Scientist: A leucine on a strand of our target, a Deinococcus glutaredoxin family protein, meets the minibinder through both backbone and side chain.

The target is MSPLPLLTLYTRIGCHLCEQAEENLARLEFRVQLLDVDTSAEWRQQYGDDVPVLALGEQVLARGVLSPGRLSMIKLQLMRAAELPTPAHPESERPEG

The starting binder is PGIEFVVRKGPYEYYFYPLSRRNRRRAYRLLRRLRREGYPAALFLVIVRGRRRYAVVVNPDEQ

In silico complex, binder last:
């Protein structure tokens, strides 16, 4: 199954870089919600000059030209992060023996 | 017309399109039409049954 989290792509109708990003994201099998920045004044203000903007939650992962190479590295980083254990509590790092 | 299949799950309807440049335009047009009619709608790139798709999602009971 896919270990990748759902990402967000801030995008715009009529944006060629956005079309290319969507094609690359799909080809690399990302799961992405596409948000049209022109439907929200907040998104237009925050992201409108930078589309496409790829994010995980509030963390921007990349913007502009989302090449297959950049996205492949991001995919690898996301897969590694999804497999990492929760940071150990200090207690679990202090063996009692 | 471009829609491959429709799924209903909970309060949501999902309209799936095969991934293509033509179907991108169709998915965005459906999204825009639904929003113009007052429905909250969202658009996703997803993998369903091993194939890449555009998915337009709407809650027809909420405006």
């Amino acid at each position: 199954m896919s270990p990748l989290p759902l990402l967000t792509l801030y995008t715009r109708i009529g944006c060629h870089l956005c079309e290319q990003a969507e094609e690359n994201l799909a080809r690399l099998e990302f799961r992405v919600q596409l948000l049209d920045v022109d439907t929200s004044a907040e998104w237009r203000q925050q992201y409108g000059d930078d589309v496409p903007v790829l994010a995980l939650g509030e963390q921007v992962l990349a913007r502009g030209v989302l090449s297959p190479g950049r996205l492949s590295m991001i995919k690898l980083q996301l897969m590694r992060a999804a497999e990492l254990p929760t940071p150990a509590h200090p207690e679990s790092e202090r063996p009692e023996g | 017309p471009g829609i491959e299949f429709v799924v209903r799950k909970g309060p949501y309807e999902y309209y799936f399109y095969p991934l293509s440049r033509r179907n991108r335009r169709r998915a965005y047009r459906l999204l825009r039409r639904l929003r113009r009619e007052g429905y909250p709608a969202a658009l996703f790139l997803v993998i369903v049954r091993g194939r890449r798709r555009y998915a337009v999602v709407v809650n027809p009971d909420e405006q």

How are the binder's mutations compared?

Colleague: Each round is set against the current lead, initially the starting binder. Structures and effects on binding are all computed, not measured. That leucine is target Leu34.

Scientist: Binder Tyr54 rests against it. What about histidine in place of Tyr54?

Colleague: By the model, binding is about as likely, so tyrosine stays. Histidine only grazes target Glu22 and Leu34, suggesting that close packing here is dispensable.

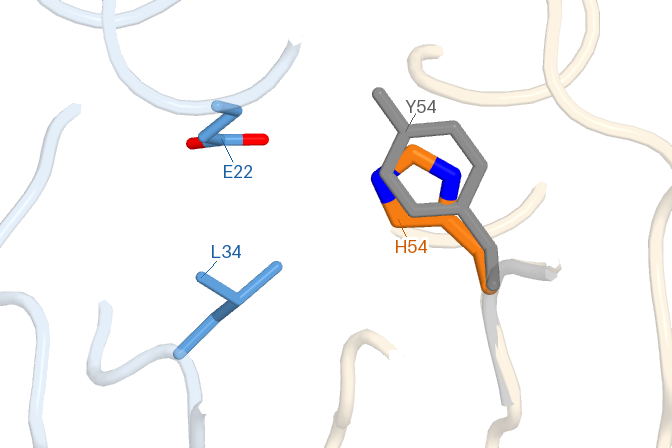
Histidine (orange) in place of Tyr54 (gray), with target Glu22 and Leu34 (blue). The close-ups each come from a single predicted structure, whose polar contacts are dashed; the discussion ignores those that don't recur across predictions.

Scientist: Binder Leu45 touches target Glu22, Val32 and Leu34, and pairs backbones with Val32. What does tryptophan in place of Leu45 do?

Colleague: It makes predicted binding far less likely. No reliable pose emerges, probably because the indole is too bulky.

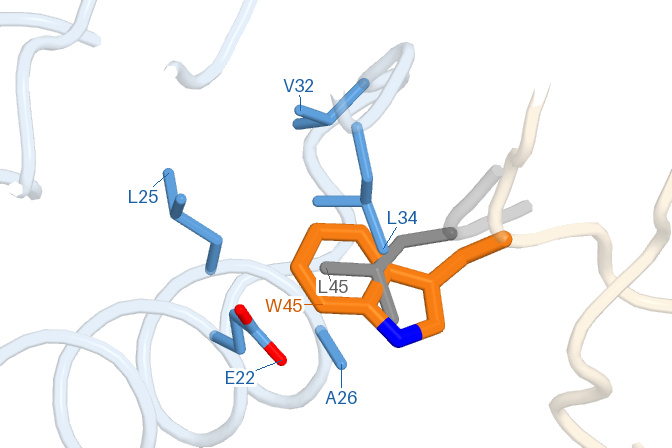
Tryptophan in place of Leu45, with target Glu22, Val32 and Leu34.

Scientist: And valine in place of Leu45, at that same spot?

Colleague: That is less likely to bind, by the model. Valine keeps the backbone hydrogen bond and touches target Ala26 and Leu34, but seems too short to pack against Glu22 and Val32.

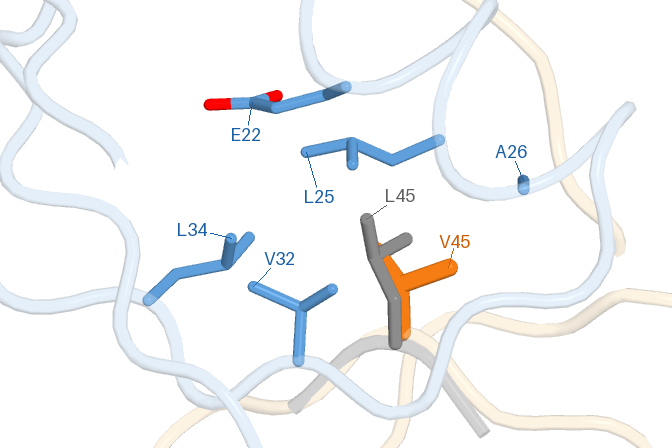
Valine in place of Leu45, with target Ala26, Val32 and Leu34.

Scientist: What about tryptophan in place of both Leu45 and Arg52, the latter lying against target Ala26 and Arg27?

Colleague: The model finds binding far less likely, with no settled pose. The mutation at 45 could explain that alone, leaving the other's effect unknown.

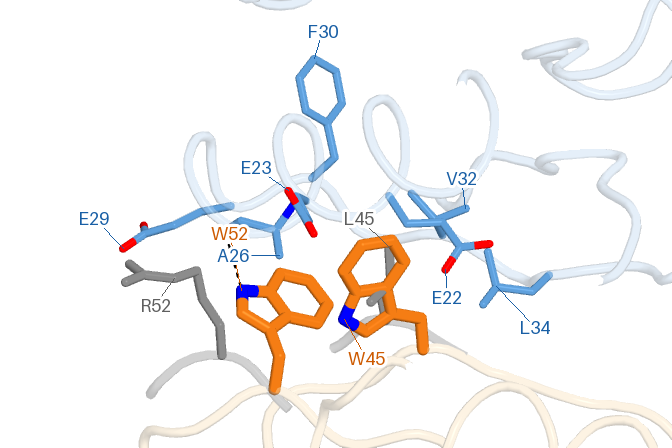
Tryptophan in place of Leu45 and Arg52, with target Glu22, Ala26 and Leu34.

Scientist: Binder Tyr28 touches target Ile13 and hydrogen-bonds to Glu22. Suppose we have leucine in place of Tyr28 and glutamate in place of Leu45?

Colleague: Predicted binding is far less likely, and the pose is uncertain. A carboxylate near target Glu22 may be repelled, but the two effects cannot be separated.

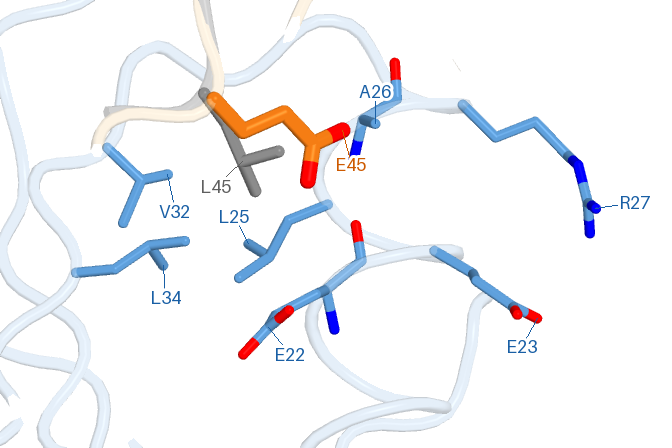
Glutamate in place of Leu45, overlaid on the earlier pose, with target Glu22, Val32 and Leu34.

Scientist: Binder Arg24 forms salt bridges with target Glu19 and Glu22. How does histidine in place of Arg24 fare?

Colleague: It is less likely to bind, by the model, which cannot place it reliably. Shorter and mostly neutral, histidine presumably cannot replace those bridges.

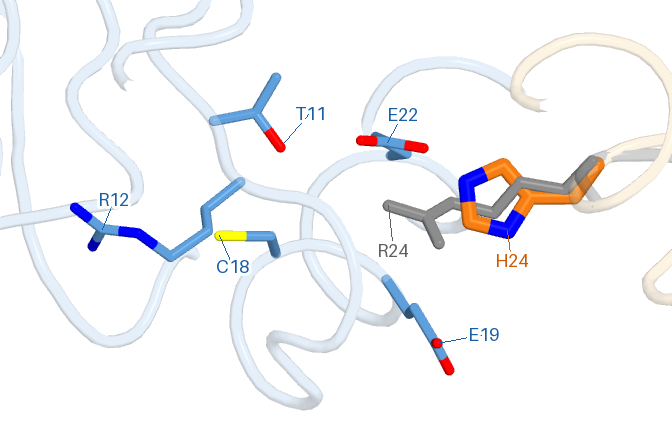
Histidine in place of Arg24, overlaid on the earlier pose, with target Glu19 and Glu22.

Scientist: And isoleucine in place of Leu45, beside target Glu22, Val32 and Leu34?

Colleague: The predicted chance of binding holds level, so leucine stays. Isoleucine keeps the backbone bond and touches target Glu22, Ala26 and Leu34, while binder Arg32 gains a salt bridge to target Asp36. Matching leucine's size apparently suffices.

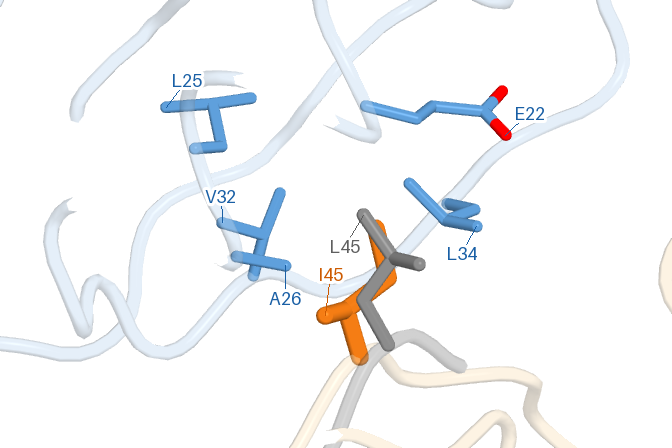
Isoleucine in place of Leu45, with target Glu22, Ala26 and Leu34.

Scientist: What about phenylalanine in place of Tyr28, whose partners are target Ile13 and Glu22?

Colleague: This design is far more likely to bind, by the model, and becomes the current lead. The Glu22 hydrogen bond goes, and the ring meets target Thr11, Ile13, Leu34 and Asp36. Binder Arg32 also bridges to that aspartate. Losing the hydroxyl may let the ring settle more snugly.

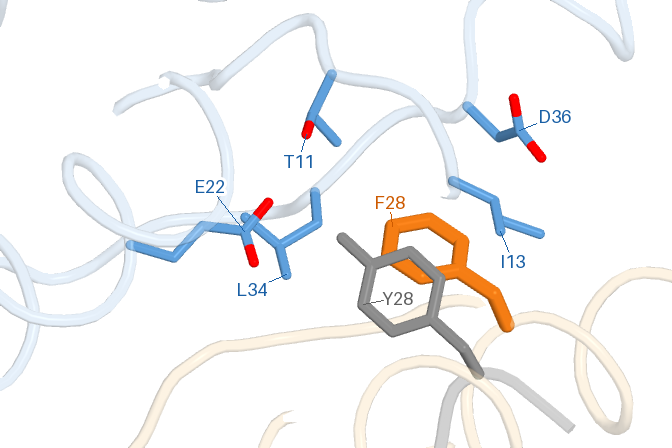
Phenylalanine in place of Tyr28, with target Thr11, Ile13, Leu34 and Asp36.

Scientist: On this background, what of tryptophan in place of Leu45, still against target Glu22, Val32 and Leu34?

Colleague: Modelled binding is again far less likely, without a dependable pose. The space probably remains too tight.

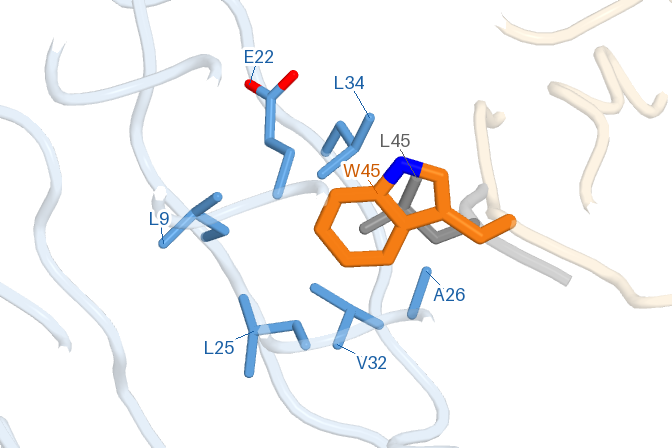
Tryptophan in place of Leu45, with target Leu25, Val32 and Leu34.

Scientist: Binder Arg35 now only brushes target Thr39 and Trp43. And leucine in place of Arg35?

Colleague: The model rates it more likely to bind, and it carries forward. Leucine merely skims target Thr39, so contacts don't explain the gain.

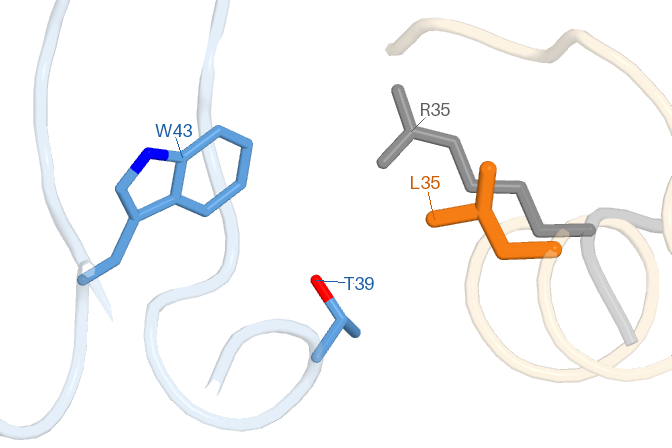
Leucine in place of Arg35, with target Thr39 and Trp43.

Scientist: Binder Phe44 lies against target Leu6 and Gln33. What follows from glutamine in place of Phe44?

Colleague: Binding becomes far less likely, by the model. Glutamine keeps Gln33 but loses Leu6, which probably needs a nonpolar partner.

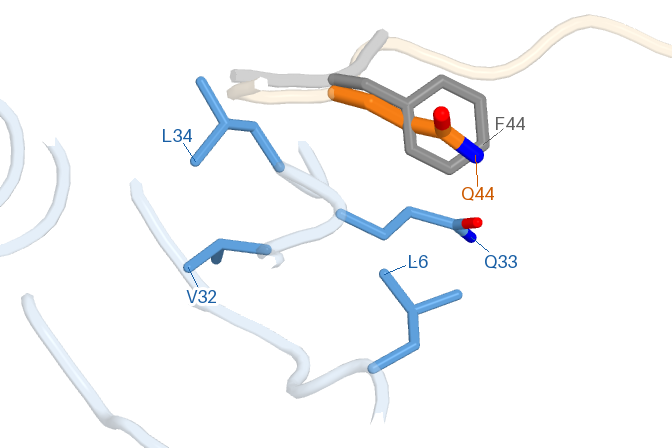
Glutamine in place of Phe44, with target Leu6 and Gln33.

Scientist: And arginine in place of Phe28, the ring among target Thr11, Ile13, Leu34 and Asp36?

Colleague: That is predicted to be far less likely to bind. Arginine hydrogen-bonds to target Thr11 and bridges to Glu22, but binder Arg24 loses its bonds to target Thr11 and Arg12. The new polar contacts apparently cannot repay those losses and the ring's packing.

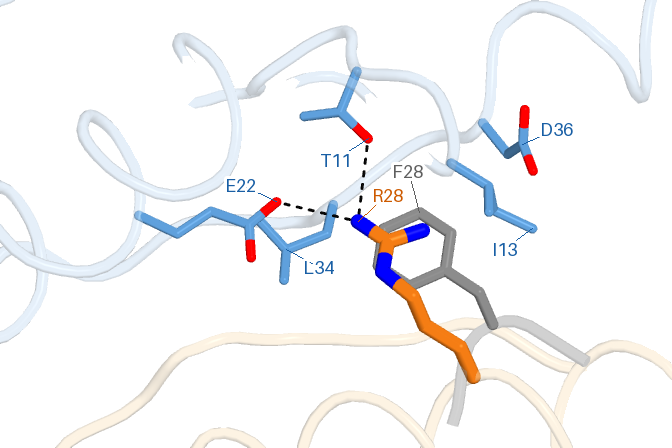
Arginine in place of Phe28, with target Thr11, Ile13 and Glu22.

Scientist: What about tyrosine in place of Phe44, against target Leu6 and Gln33?

Colleague: It is about equally likely to bind, by the model, so phenylalanine stays. Both contacts survive, suggesting the ring is what counts.

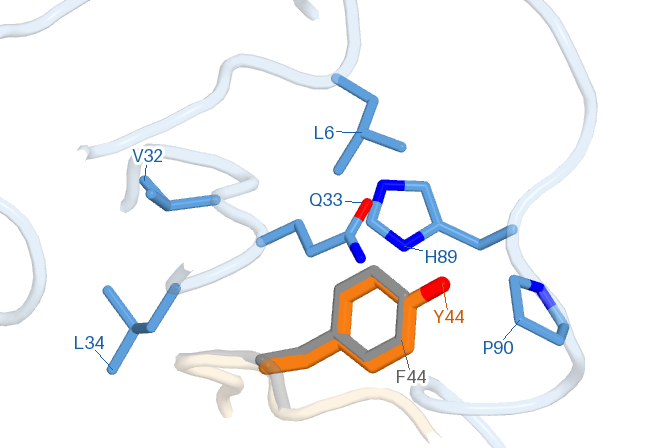
Tyrosine in place of Phe44, with the old binder overlaid on the new pose beside target Leu6 and Gln33.

Scientist: Binder Arg24 now hydrogen-bonds to target Thr11 and the Arg12 backbone, touches Glu19 and bridges to Glu22. And proline in place of Arg24?

Colleague: The model makes binding far less likely. Proline hardly reaches Glu22, gives up that network and may also strain the helix.

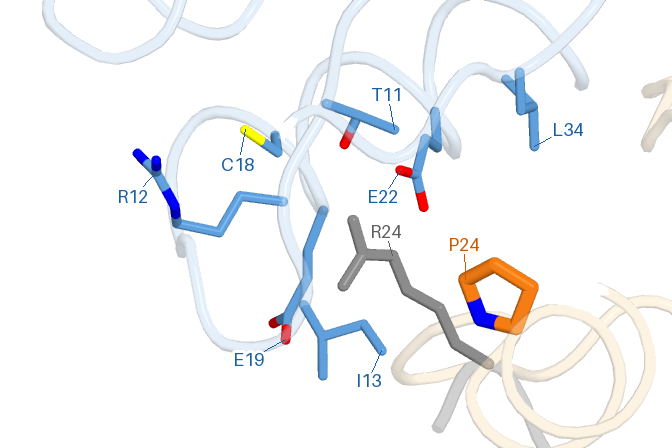
Proline in place of Arg24, with target Thr11, Arg12, Glu19 and Glu22.

Scientist: Binder Arg32 bridges to target Asp36 and Asp38 and touches Thr39. What about lysine in place of Arg32, with histidine in place of Arg24?

Colleague: The pair is less likely to bind, by the model. Histidine touches target Ile13 and hydrogen-bonds to Glu22, while lysine finds no lasting partner. Lost salt bridges at either position could be responsible.

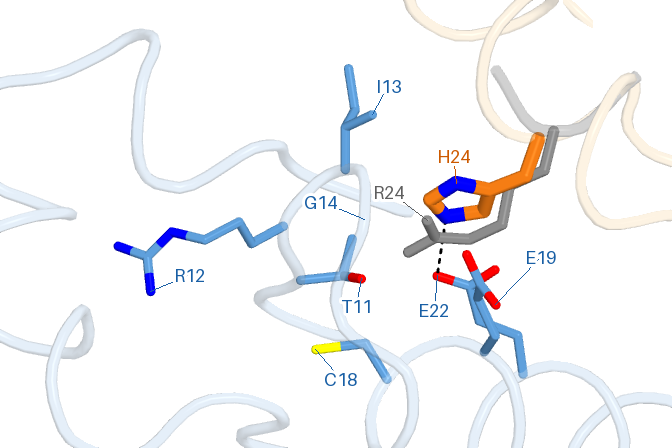
Histidine in place of Arg24, with target Ile13, Glu19 and Glu22.

Scientist: And serine in place of Phe44, the neighbour of target Leu6 and Gln33?

Colleague: Binding is far less likely in the prediction. Serine just grazes target Val32, Gln33 and Leu34, and seems too small and polar to cover Leu6.

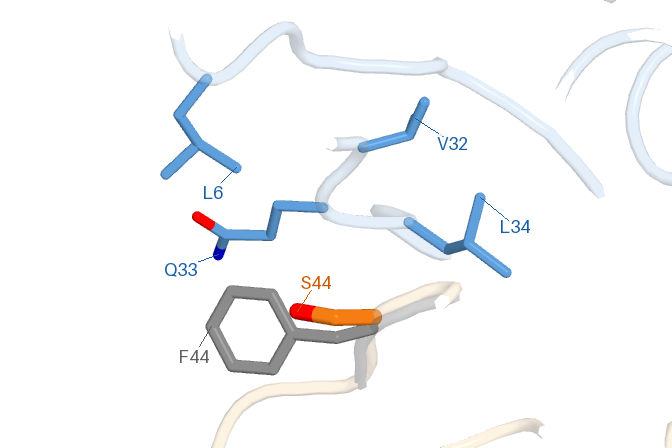
Serine in place of Phe44, with target Leu6, Val32, Gln33 and Leu34.

Scientist: Binder Ile3 sits in a loop with no stable target contact. What does alanine in place of Ile3 do?

Colleague: It makes binding more likely, by the model, and joins the current lead. Alanine has no stable contact either, so the interface offers no explanation.

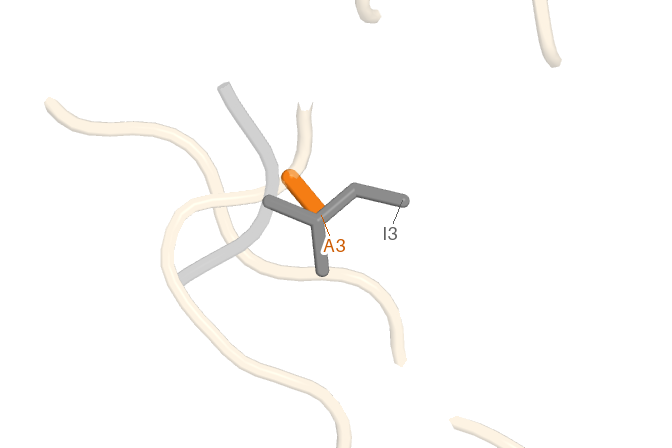
Alanine in place of Ile3, with no target residue close enough to draw.

Scientist: In the binder's loops, Pro1 has no regular target partner, and Leu19 brushes target Glu22, Glu23 and Ala26. What about asparagine in place of Pro1 and methionine in place of Leu19?

Colleague: Together they make modelled binding more likely, and both are kept. Asparagine stays unengaged, while methionine lies more fully against those same residues. Its reach may help, though neither mutation is tested alone.

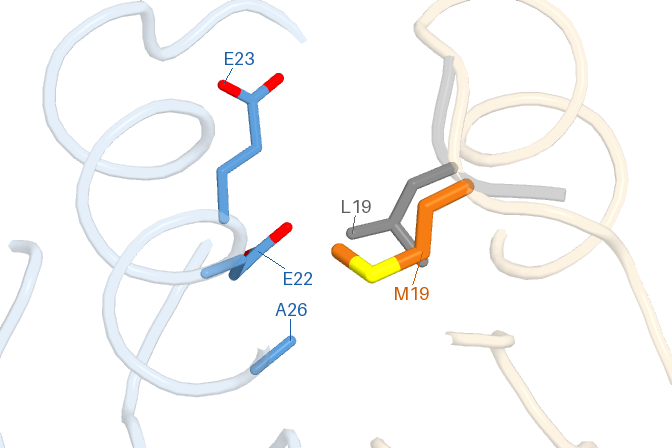
Methionine in place of Leu19, with target Glu22, Glu23 and Ala26.

Scientist: Binder Leu43 touches target Leu34 and pairs backbones with it. And lysine in place of Leu43?

Colleague: By the model, that is far less likely to bind. Lysine keeps both interactions, but binder Phe28 loses contact with target Leu34. The charge may unsettle that hydrophobic cluster.

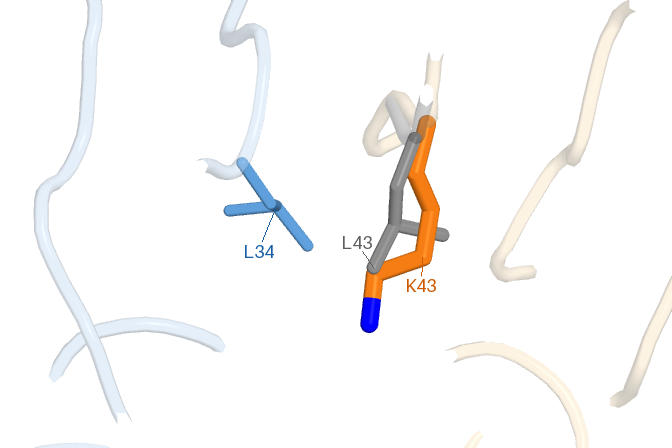
Lysine in place of Leu43, with target Leu34.

Scientist: Which design ranks highest overall?

Colleague: The binder carrying Asn1, Ala3, Met19, Phe28 and Leu35. By the model, it is far more likely to bind than the start, and its interface is confidently predicted.

Its sequence is NGAEFVVRKGPYEYYFYPMSRRNRRRAFRLLRRLLREGYPAALFLVIVRGRRRYAVVVNPDEQ

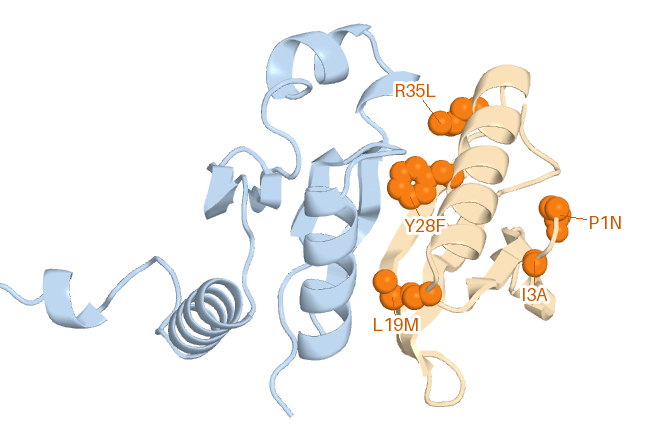
The final complex, with the target pale blue, the binder pale orange and side chains that differ from the start as orange spheres.

Scientist: So what does this target want from a binder?

Colleague: The predictions favor a binder strand whose positions 43 and 45 pair with the backbone of target Leu34 and Val32. They prefer leucine at 43, leucine or isoleucine at 45, and phenylalanine or tyrosine at 44 to cover target Leu6.

On the binder's helix, they favor Phe28 against target Ile13 and Leu34, and Arg24 reaching target Thr11, Arg12 and Glu22. Binder Arg32 facing target Asp36 and binder Met19 along the target helix may help, though neither is isolated. Binder Leu35 and Ala3 are favored for unclear reasons.

The changes to avoid in the binder, by the model, are tryptophan or valine at 45, positive charge at 28 or 43, polar side chains without a ring at 44, and histidine or proline at 24.